Client: Which surface of the target, a bacterial cytoplasmic protein, does this 75-residue minibinder cover?

The target is: MKNVVLFAFRGDSMCFIHVLLYGIELSESGINIRVVLEGESTKLIPELYNENSPLYNLAQKAIKLNLFEGVCKACSTMMGTIEEAKKRNLNILSDMSGHAGMARFINNGFEVITF

The starting binder is: GPGPPGEPPTPEERREALRRFREYYRALYEAAESPRRRAAVVAAYLPWIMRLYGRNPDLFNEAADRAEEEVAREQ

Predicted complex (target, then binder):
């Protein structure tokens, strides 16, 4: 069984669409896949829940597949989206000085792919 | 500049960080559902937020959490 975690750093919606597409593809292929929102990608959190966003349909599918491991606490604070993340019951990750760390994934046999 | 990460903040540093984060969160709530206004608030505060984190991540995390909770209760 392969374990993969996708770390999304970029806040570019065209880049993030691919994070969602790969997350869904890998999940449907039977890979244990998780997605972490880091860096500027945390500014996109409201768009995941906004019906008018081009990200909405793919994001909602990813949510139903339970792909989101969580979002970086420090970065969502910096991008002004921490309250939305909490309202939506996303896991808030802060194990690396307030950021979402990679070490626990690597130590548990995950391949880490960054966007 | 400030010392290495992990030095305890002074009471004055705690109060100032908390004051600035309260302002930040109140401005975000006032911007409400306007993406343009929220982006302007983020841009206005981000340089200070980044400097605070770089100087003292523990103070950043403590003040941000406390201010977010306090301002949310006001709403």
């Amino acid at each position: 069984m392969k374990n993969v975690v996708l770390f999304a750093f970029r806040g570019d919606s065209m880049c993030f669409i691919h994070v969602l597409l790969y997350g869904i593809e890998l999940s449907e292929s039977g890979i244990n896949i998780r997605v972490v929102l880091e860096g500027e990608s945390t500014k996109l959190i409201p768009e995941l829940y906004n019906e008018n966003s081009p990200l909405y349909n793919l994001a909602q599918k990813a949510i139903k597949l339970n792909l989101f491991e969580g979002v970086c606490k420090a970065c969502s604070t910096m991008m002004g989206t921490i309250e939305e993340a909490k309202k939506r019951n996303l896991n808030i990750l802060s194990d690396m000085s307030g950021h979402a760390g990679m070490a626990r994934f690597i130590n548990n046999g995950f391949e880490v792919i960054t966007f | 500049g400030p010392g290495p990460p992990g030095e305890p903040p002074t009471p004055e540093e705690r109060r100032e960080a908390l004051r600035r984060f309260r302002e930040y969160y109140r401005a975000l709530y006032e911007a409400a559902e306007s993406p343009r206004r929220r982006a302007a608030v983020v841009a206005a505060y981000l340089p200070w937020i980044m400097r605070l984190y770089g100087r003292n991540p523990d103070l950043f995390n403590e003040a941000a959490d406390r201010a977010e909770e306090e301002v949310a209760r006001e709403q």

Consultant: It covers a helical patch running from target K73 to K86, including M78 and M79, and a loop bearing S97 and H99. Three binder helices face that surface. All structures and binding effects here are computed, not measured. Each step is compared with the template, the best design so far.

Client: Do the binder replacements Y24P and D65F reduce the predicted hold on the target?

Consultant: Yes, greatly, and the complex cannot be modelled reliably. Y24, in helix 1, hydrogen-bonds to the backbone of target T77 and G80, while D65, in helix 3, forms a salt bridge with target K73. Neither new side chain can do those jobs, and proline may also distort the helix.

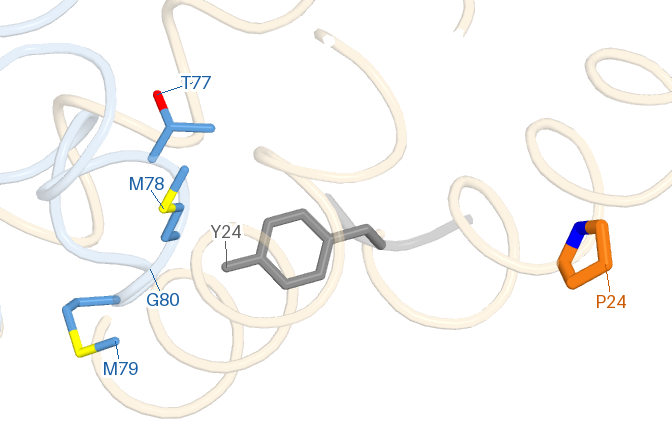
Y24P, overlaid on the earlier pose near target T77, M78, M79 and G80, with the old side chain gray, the new one orange and target residues blue. Here and below, any dashes link polar atoms that lie close in one sampled model; the text counts only contacts that most of the models share.

Client: Do P8A and A63V weaken modelled binding?

Consultant: No, they strengthen it, and the pair becomes the template. Neither position, 8 in a loop or 63 in helix 3, keeps contact with the target before or after. Binder F21 now rests against target T77, so the effect may be indirect.

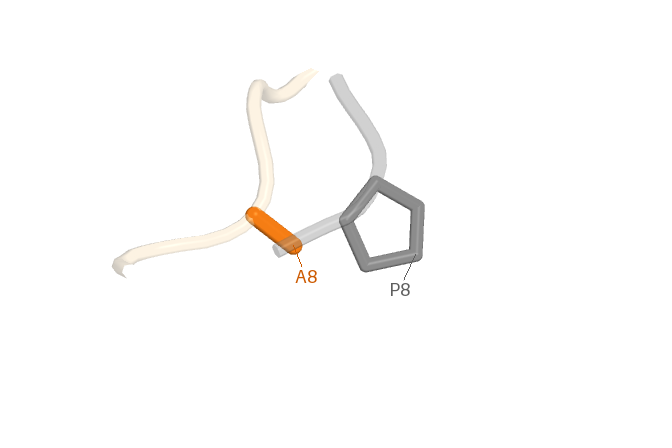
P8A, with no target residue near enough to draw.

Client: Do Y29R and N61M bring stronger predicted binding than the template's?

Consultant: Yes, and both are kept. Position 29, in helix 1, stays off the target. In helix 3, N61 trades a hydrogen bond to the target's S97 backbone for methionine packing against K73 and G98. A flexible, nonpolar chain plausibly suits lysine's hydrocarbon stem, though either replacement could supply the gain.

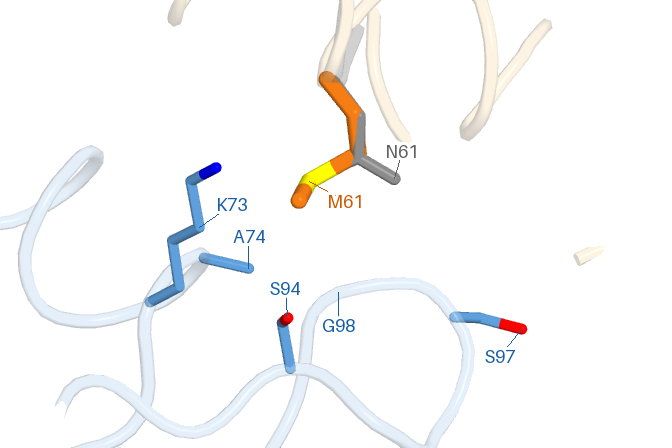
N61M beside target K73, A74, S94, S97 and G98.

Client: Are Y25F and Y53R beneficial, detrimental or neutral?

Consultant: Strongly detrimental, by prediction. In helix 1, F25 keeps tyrosine's contact with target I82 but loses E83. In helix 2, R53 still meets target M78 and hydrogen-bonds to H99, but drops the bond to the S97 backbone. Those losses may outweigh new contacts from binder L28 to G80 and M61 to A74.

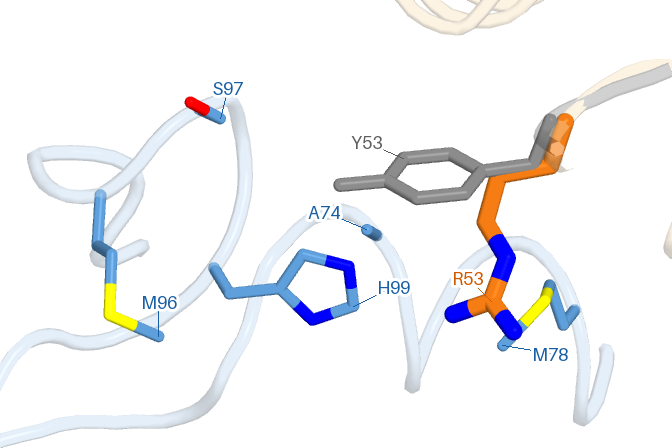
Y53R among target A74, M78, M96, S97 and H99.

Client: Do L28W and A64V loosen the computed hold?

Consultant: Yes, severely, leaving no dependable model of the complex. L28, in helix 1, only grazes target G80, and A64, in helix 3, grazes target T77. Both side chains grow, so crowding is a possible cause.

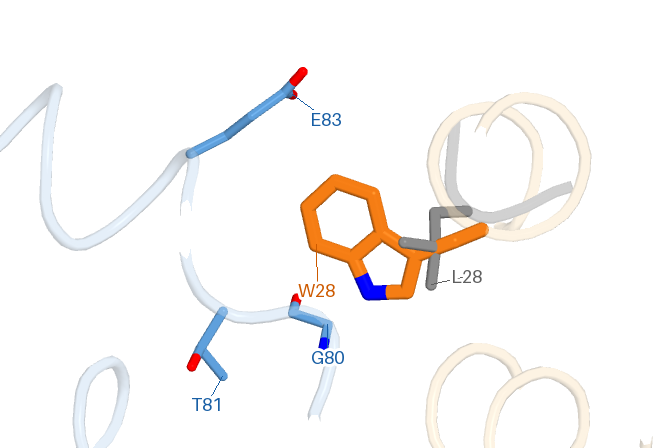
L28W near target G80, T81 and E83.

Client: Does L28M alone weaken predicted binding?

Consultant: Yes, it does. Methionine settles against target G80, which leucine merely brushes, so the contacts do not explain the loss. Touching more of the target is not automatically a gain.

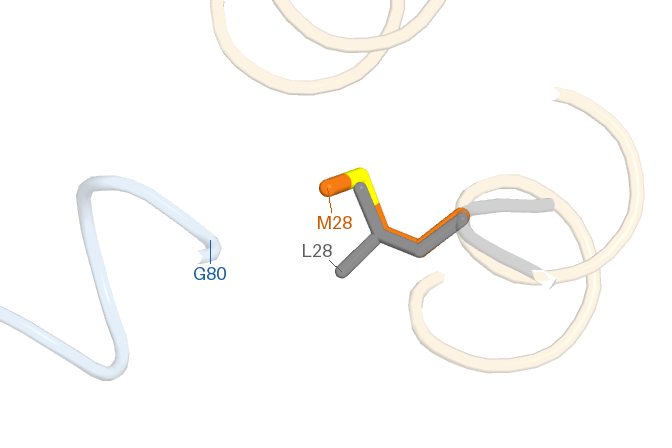
L28M next to target G80.

Client: Are Y24L and F60M expected to improve on the template's binding?

Consultant: No, it becomes much weaker. Y24 by now hydrogen-bonds to the backbone of target T77, M78 and G80, whereas leucine loses touch. The F60 ring in helix 3 lies across target A74, T77 and M78, but methionine only skims M78. Binder M61 reaches A74, apparently too little compensation.

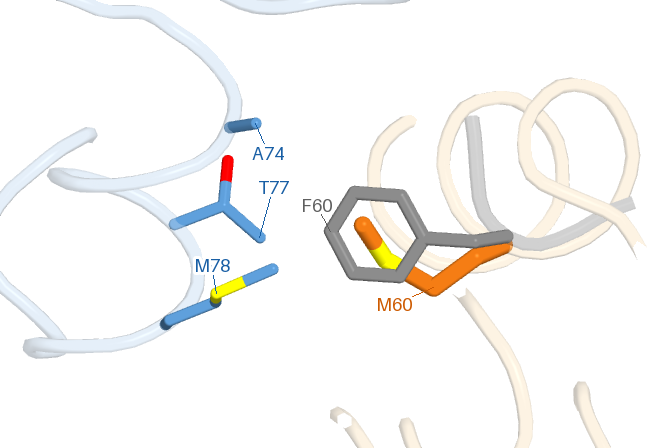
F60M facing target A74, T77 and M78.

Client: Which label fits I49Q: beneficial, detrimental or neutral?

Consultant: Beneficial in the prediction, so it joins the template. Both side chains at this helix 2 position lie against target M78, and binder M61 gains contact with A74. Glutamine is unbranched near the backbone and polar at its tip, so it may suit the helix and tolerate water better while still covering the methionine.

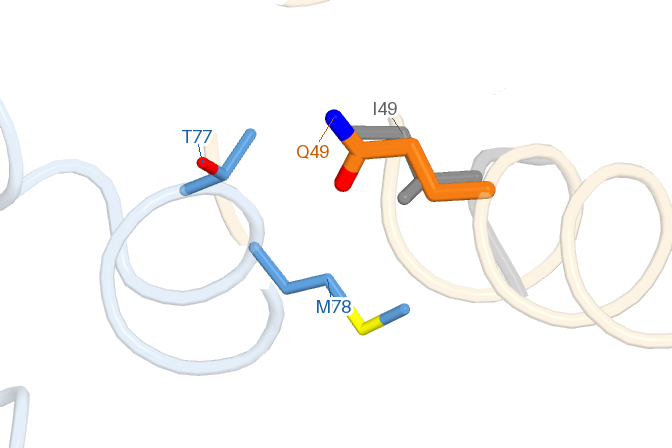
I49Q beside target T77 and M78.

Client: Does V42Y reduce the modelled hold?

Consultant: Yes, sharply. Valine and tyrosine both meet target M79 from helix 2, so no lost contact accounts for it. The ring may be too bulky for a space that fits valine.

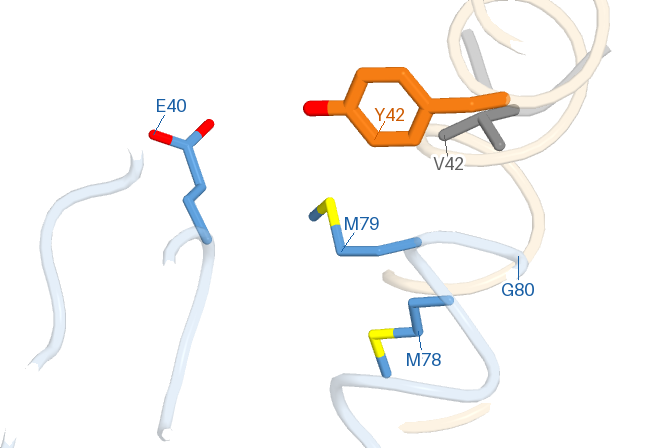
V42Y near target E40, M78, M79 and G80.

Client: Do Y24R and Y25F weaken computed binding?

Consultant: Yes, greatly, and the binder's placement becomes uncertain. Arginine can donate hydrogen bonds, but may not present them to the target's T77, M78 and G80 backbone as a rigid tyrosine does. Y25F also removes a hydroxyl from the ring lying against target I82 and E83, so the blame cannot be divided.

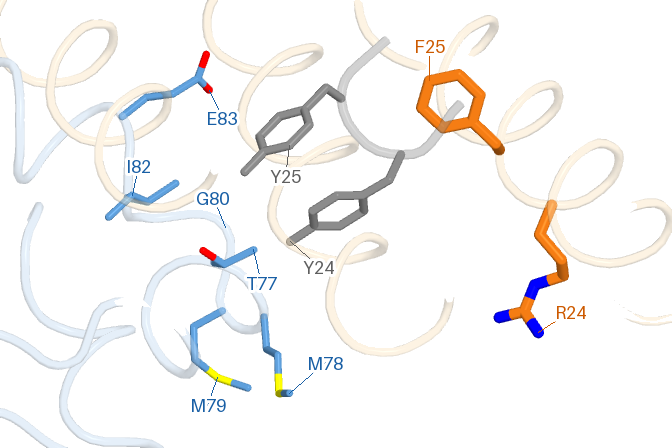
Y24R and Y25F, overlaid on the earlier pose by target T77, M78, M79, G80, I82 and E83.

Client: Do P57I and E68Y yield stronger predicted binding?

Consultant: No, it weakens. Both sit in helix 3. I57 presses on target S97, which proline just brushes. Y68 contacts target I82, E83 and K86, removing glutamate's like-charge approach to E83 but also its salt bridge with K86. Binder R38 gains a salt bridge to E83, while F60 and M61 lose A74. The lost charge pair and packing may outweigh the additions.

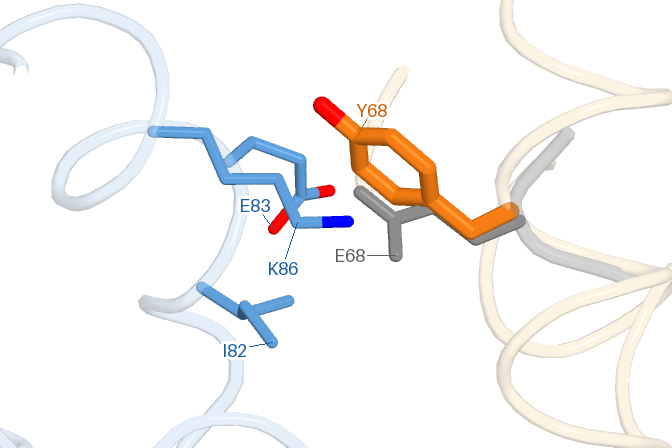
E68Y alongside target I82, E83 and K86.

Client: Is Y53E beneficial, detrimental or neutral?

Consultant: Highly detrimental, as modelled. Glutamate keeps the contact with target M78 and the hydrogen bond to H99, but loses packing against H99 and the bond to the S97 backbone. Arginine also lacks that backbone bond, suggesting that tyrosine's shape and hydroxyl placement matter here.

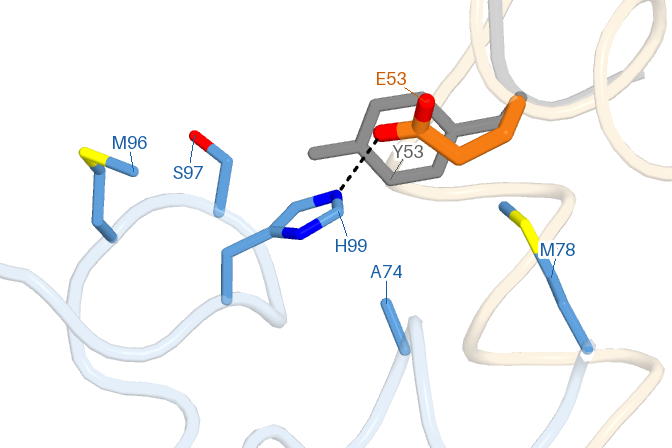
Y53E among target A74, M78, M96, S97 and H99.

Client: Do F21A and R38E lessen the expected hold?

Consultant: Yes, by a wide margin. In helix 1, alanine gives up the F21 contact with target T77. In helix 2, glutamate loses the R38 hydrogen bond to the target's G80 backbone, as it cannot ordinarily donate to a carbonyl. Binder Y25 also slips off E83. Any of these could contribute.

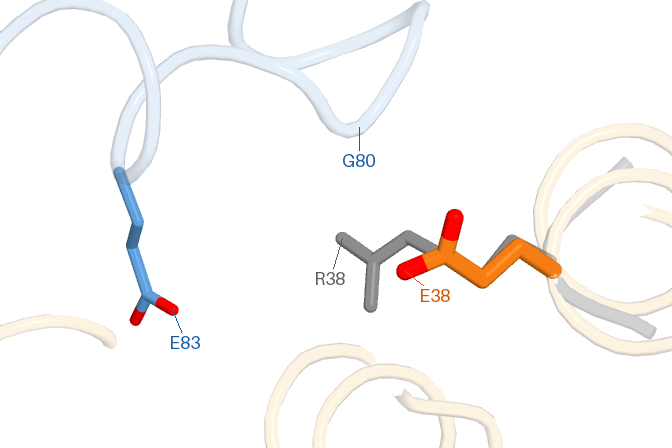
R38E near target G80 and E83.

Client: Does P57N weaken predicted binding?

Consultant: No, binding looks about the same, and the template stays. Asparagine, like proline, makes only glancing contact with target S97, so there is probably little to gain or lose.

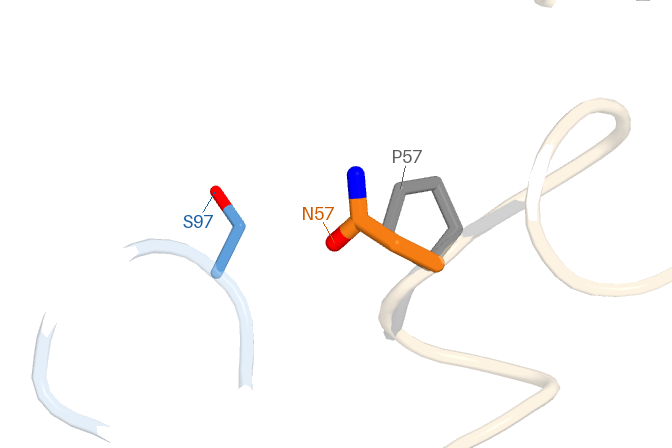
P57N next to target S97.

Client: Do Y24V and Y25W give stronger modelled binding than the template?

Consultant: No, it is weaker. Valine forfeits the Y24 bonds to the target backbone, while W25 keeps contact with target I82 and E83. Binder L28 closes on G80, and E68 leaves the like-charged E83. These shifts may explain why the loss is smaller than in the earlier steps replacing Y24.

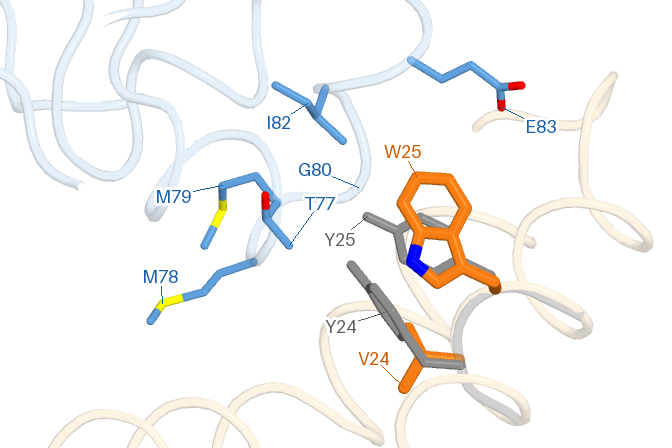
Y25W and Y24V by target T77, M78, M79, G80, I82 and E83.

Client: Which label fits F60E: beneficial, detrimental or neutral?

Consultant: Very detrimental in the prediction, with no trustworthy bound arrangement. Phenylalanine covers the largely nonpolar patch of target A74, T77 and M78. Glutamate would probably bury a charge there without a partner and, like methionine, it lacks the ring's broad face.

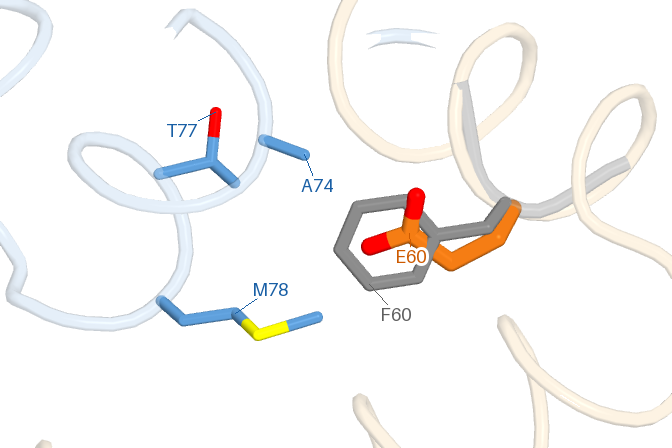
F60E, overlaid on the earlier pose at target A74, T77 and M78.

Client: Do F21D and Y24I reduce the predicted hold?

Consultant: Yes, drastically, and no convincing complex emerges. Aspartate puts a charge where a ring leans on target T77, and isoleucine has no hydroxyl for the T77, M78 and G80 backbone. Either could be responsible.

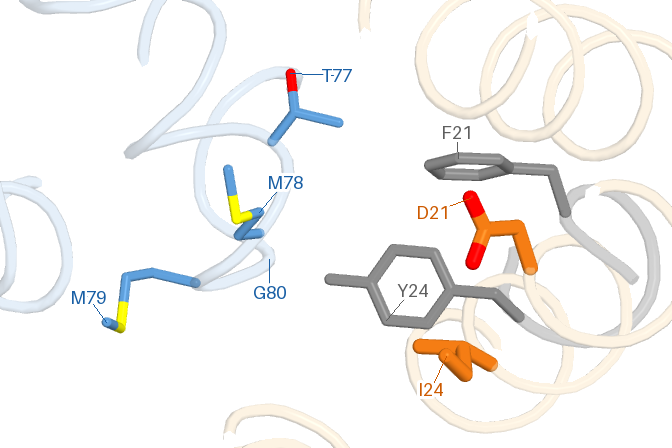
Y24I and F21D near target T77, M78, M79 and G80.

Client: Do L28T and Q49V weaken computed binding?

Consultant: Yes, greatly. T28 lightly brushes target E83 as well as G80, V49 still meets M78, and binder E68 adds packing against K86, so the contacts offer no clear cause. Threonine and valine both branch near the backbone, which may strain their helices. That would fit glutamine's advantage over isoleucine at 49.

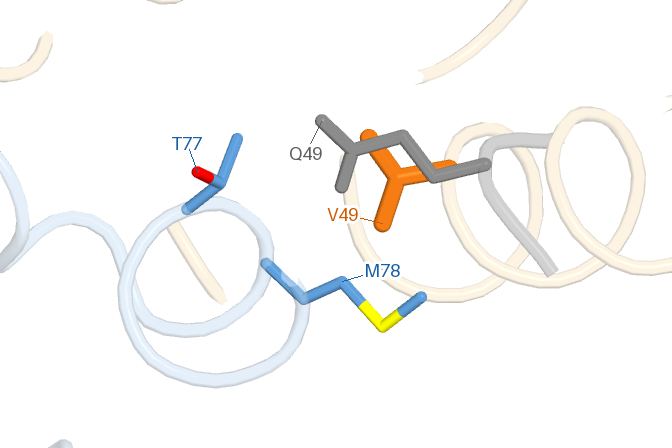
Q49V beside target T77 and M78.

Client: Do A8I and E30R bring stronger predicted binding?

Consultant: No, it roughly matches the template's, and neither is kept. Loop position 8 and helix 1 position 30 stay clear of the target before and after, which may be why even a charge reversal changes little.

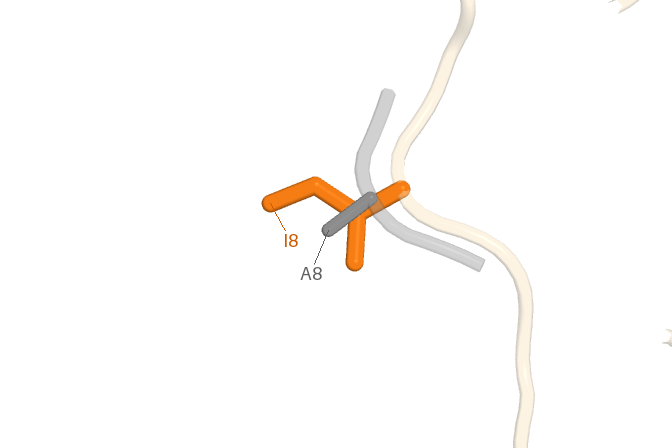
A8I, with no target residue within drawing distance.

Client: Which design comes out best overall?

Consultant: The one carrying P8A, Y29R, I49Q, N61M and A63V. It is predicted to bind far better than the start, with a confidently modelled interface.

Its sequence is: GPGPPGEAPTPEERREALRRFREYYRALREAAESPRRRAAVVAAYLPWQMRLYGRNPDLFMEVADRAEEEVAREQ

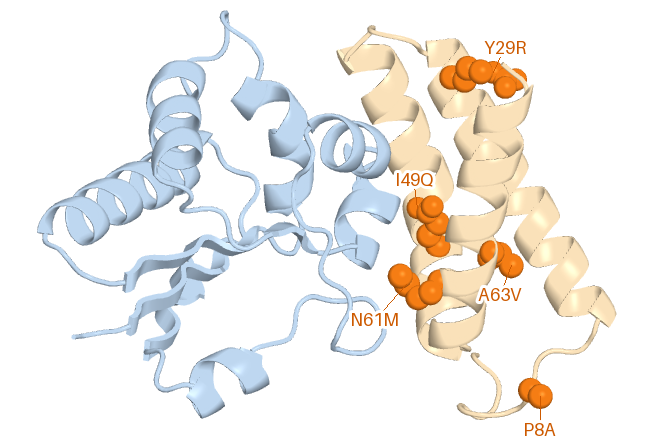
The whole final complex, with the target pale blue, the binder pale orange and side chains that differ from the start as orange spheres.

Client: What does this target want from a binder?

Consultant: The predictions favor mostly nonpolar cover over target A74, T77, M78 and M79, with well-placed hydrogen bonds around it. Single replacements give the clearest evidence: phenylalanine at binder position 60, tyrosine at 53 to span M78, S97 and H99, compact valine at 42, glutamine over isoleucine at 49, and leucine over methionine at 28. Binder L46 and M50 also cover M78 but are untested.

Support for the rest comes only from paired replacements. Every variant lacking Y24, which bonds to the target backbone, fares worse. The favored design also has aromatic F21 against target T77, Y25 against I82 and E83, R38 bonding to G80, and M61 against K73, A74 and G98. Acidic D65 and E68 pair with target K73 and K86.

The predictions argue against charged side chains at 53 or 60, a bulky ring at 42, and giving up the backbone hydrogen bonds of Y24 or Y53. They also warn against trading a salt bridge for extra packing on the assumption that more contact is better.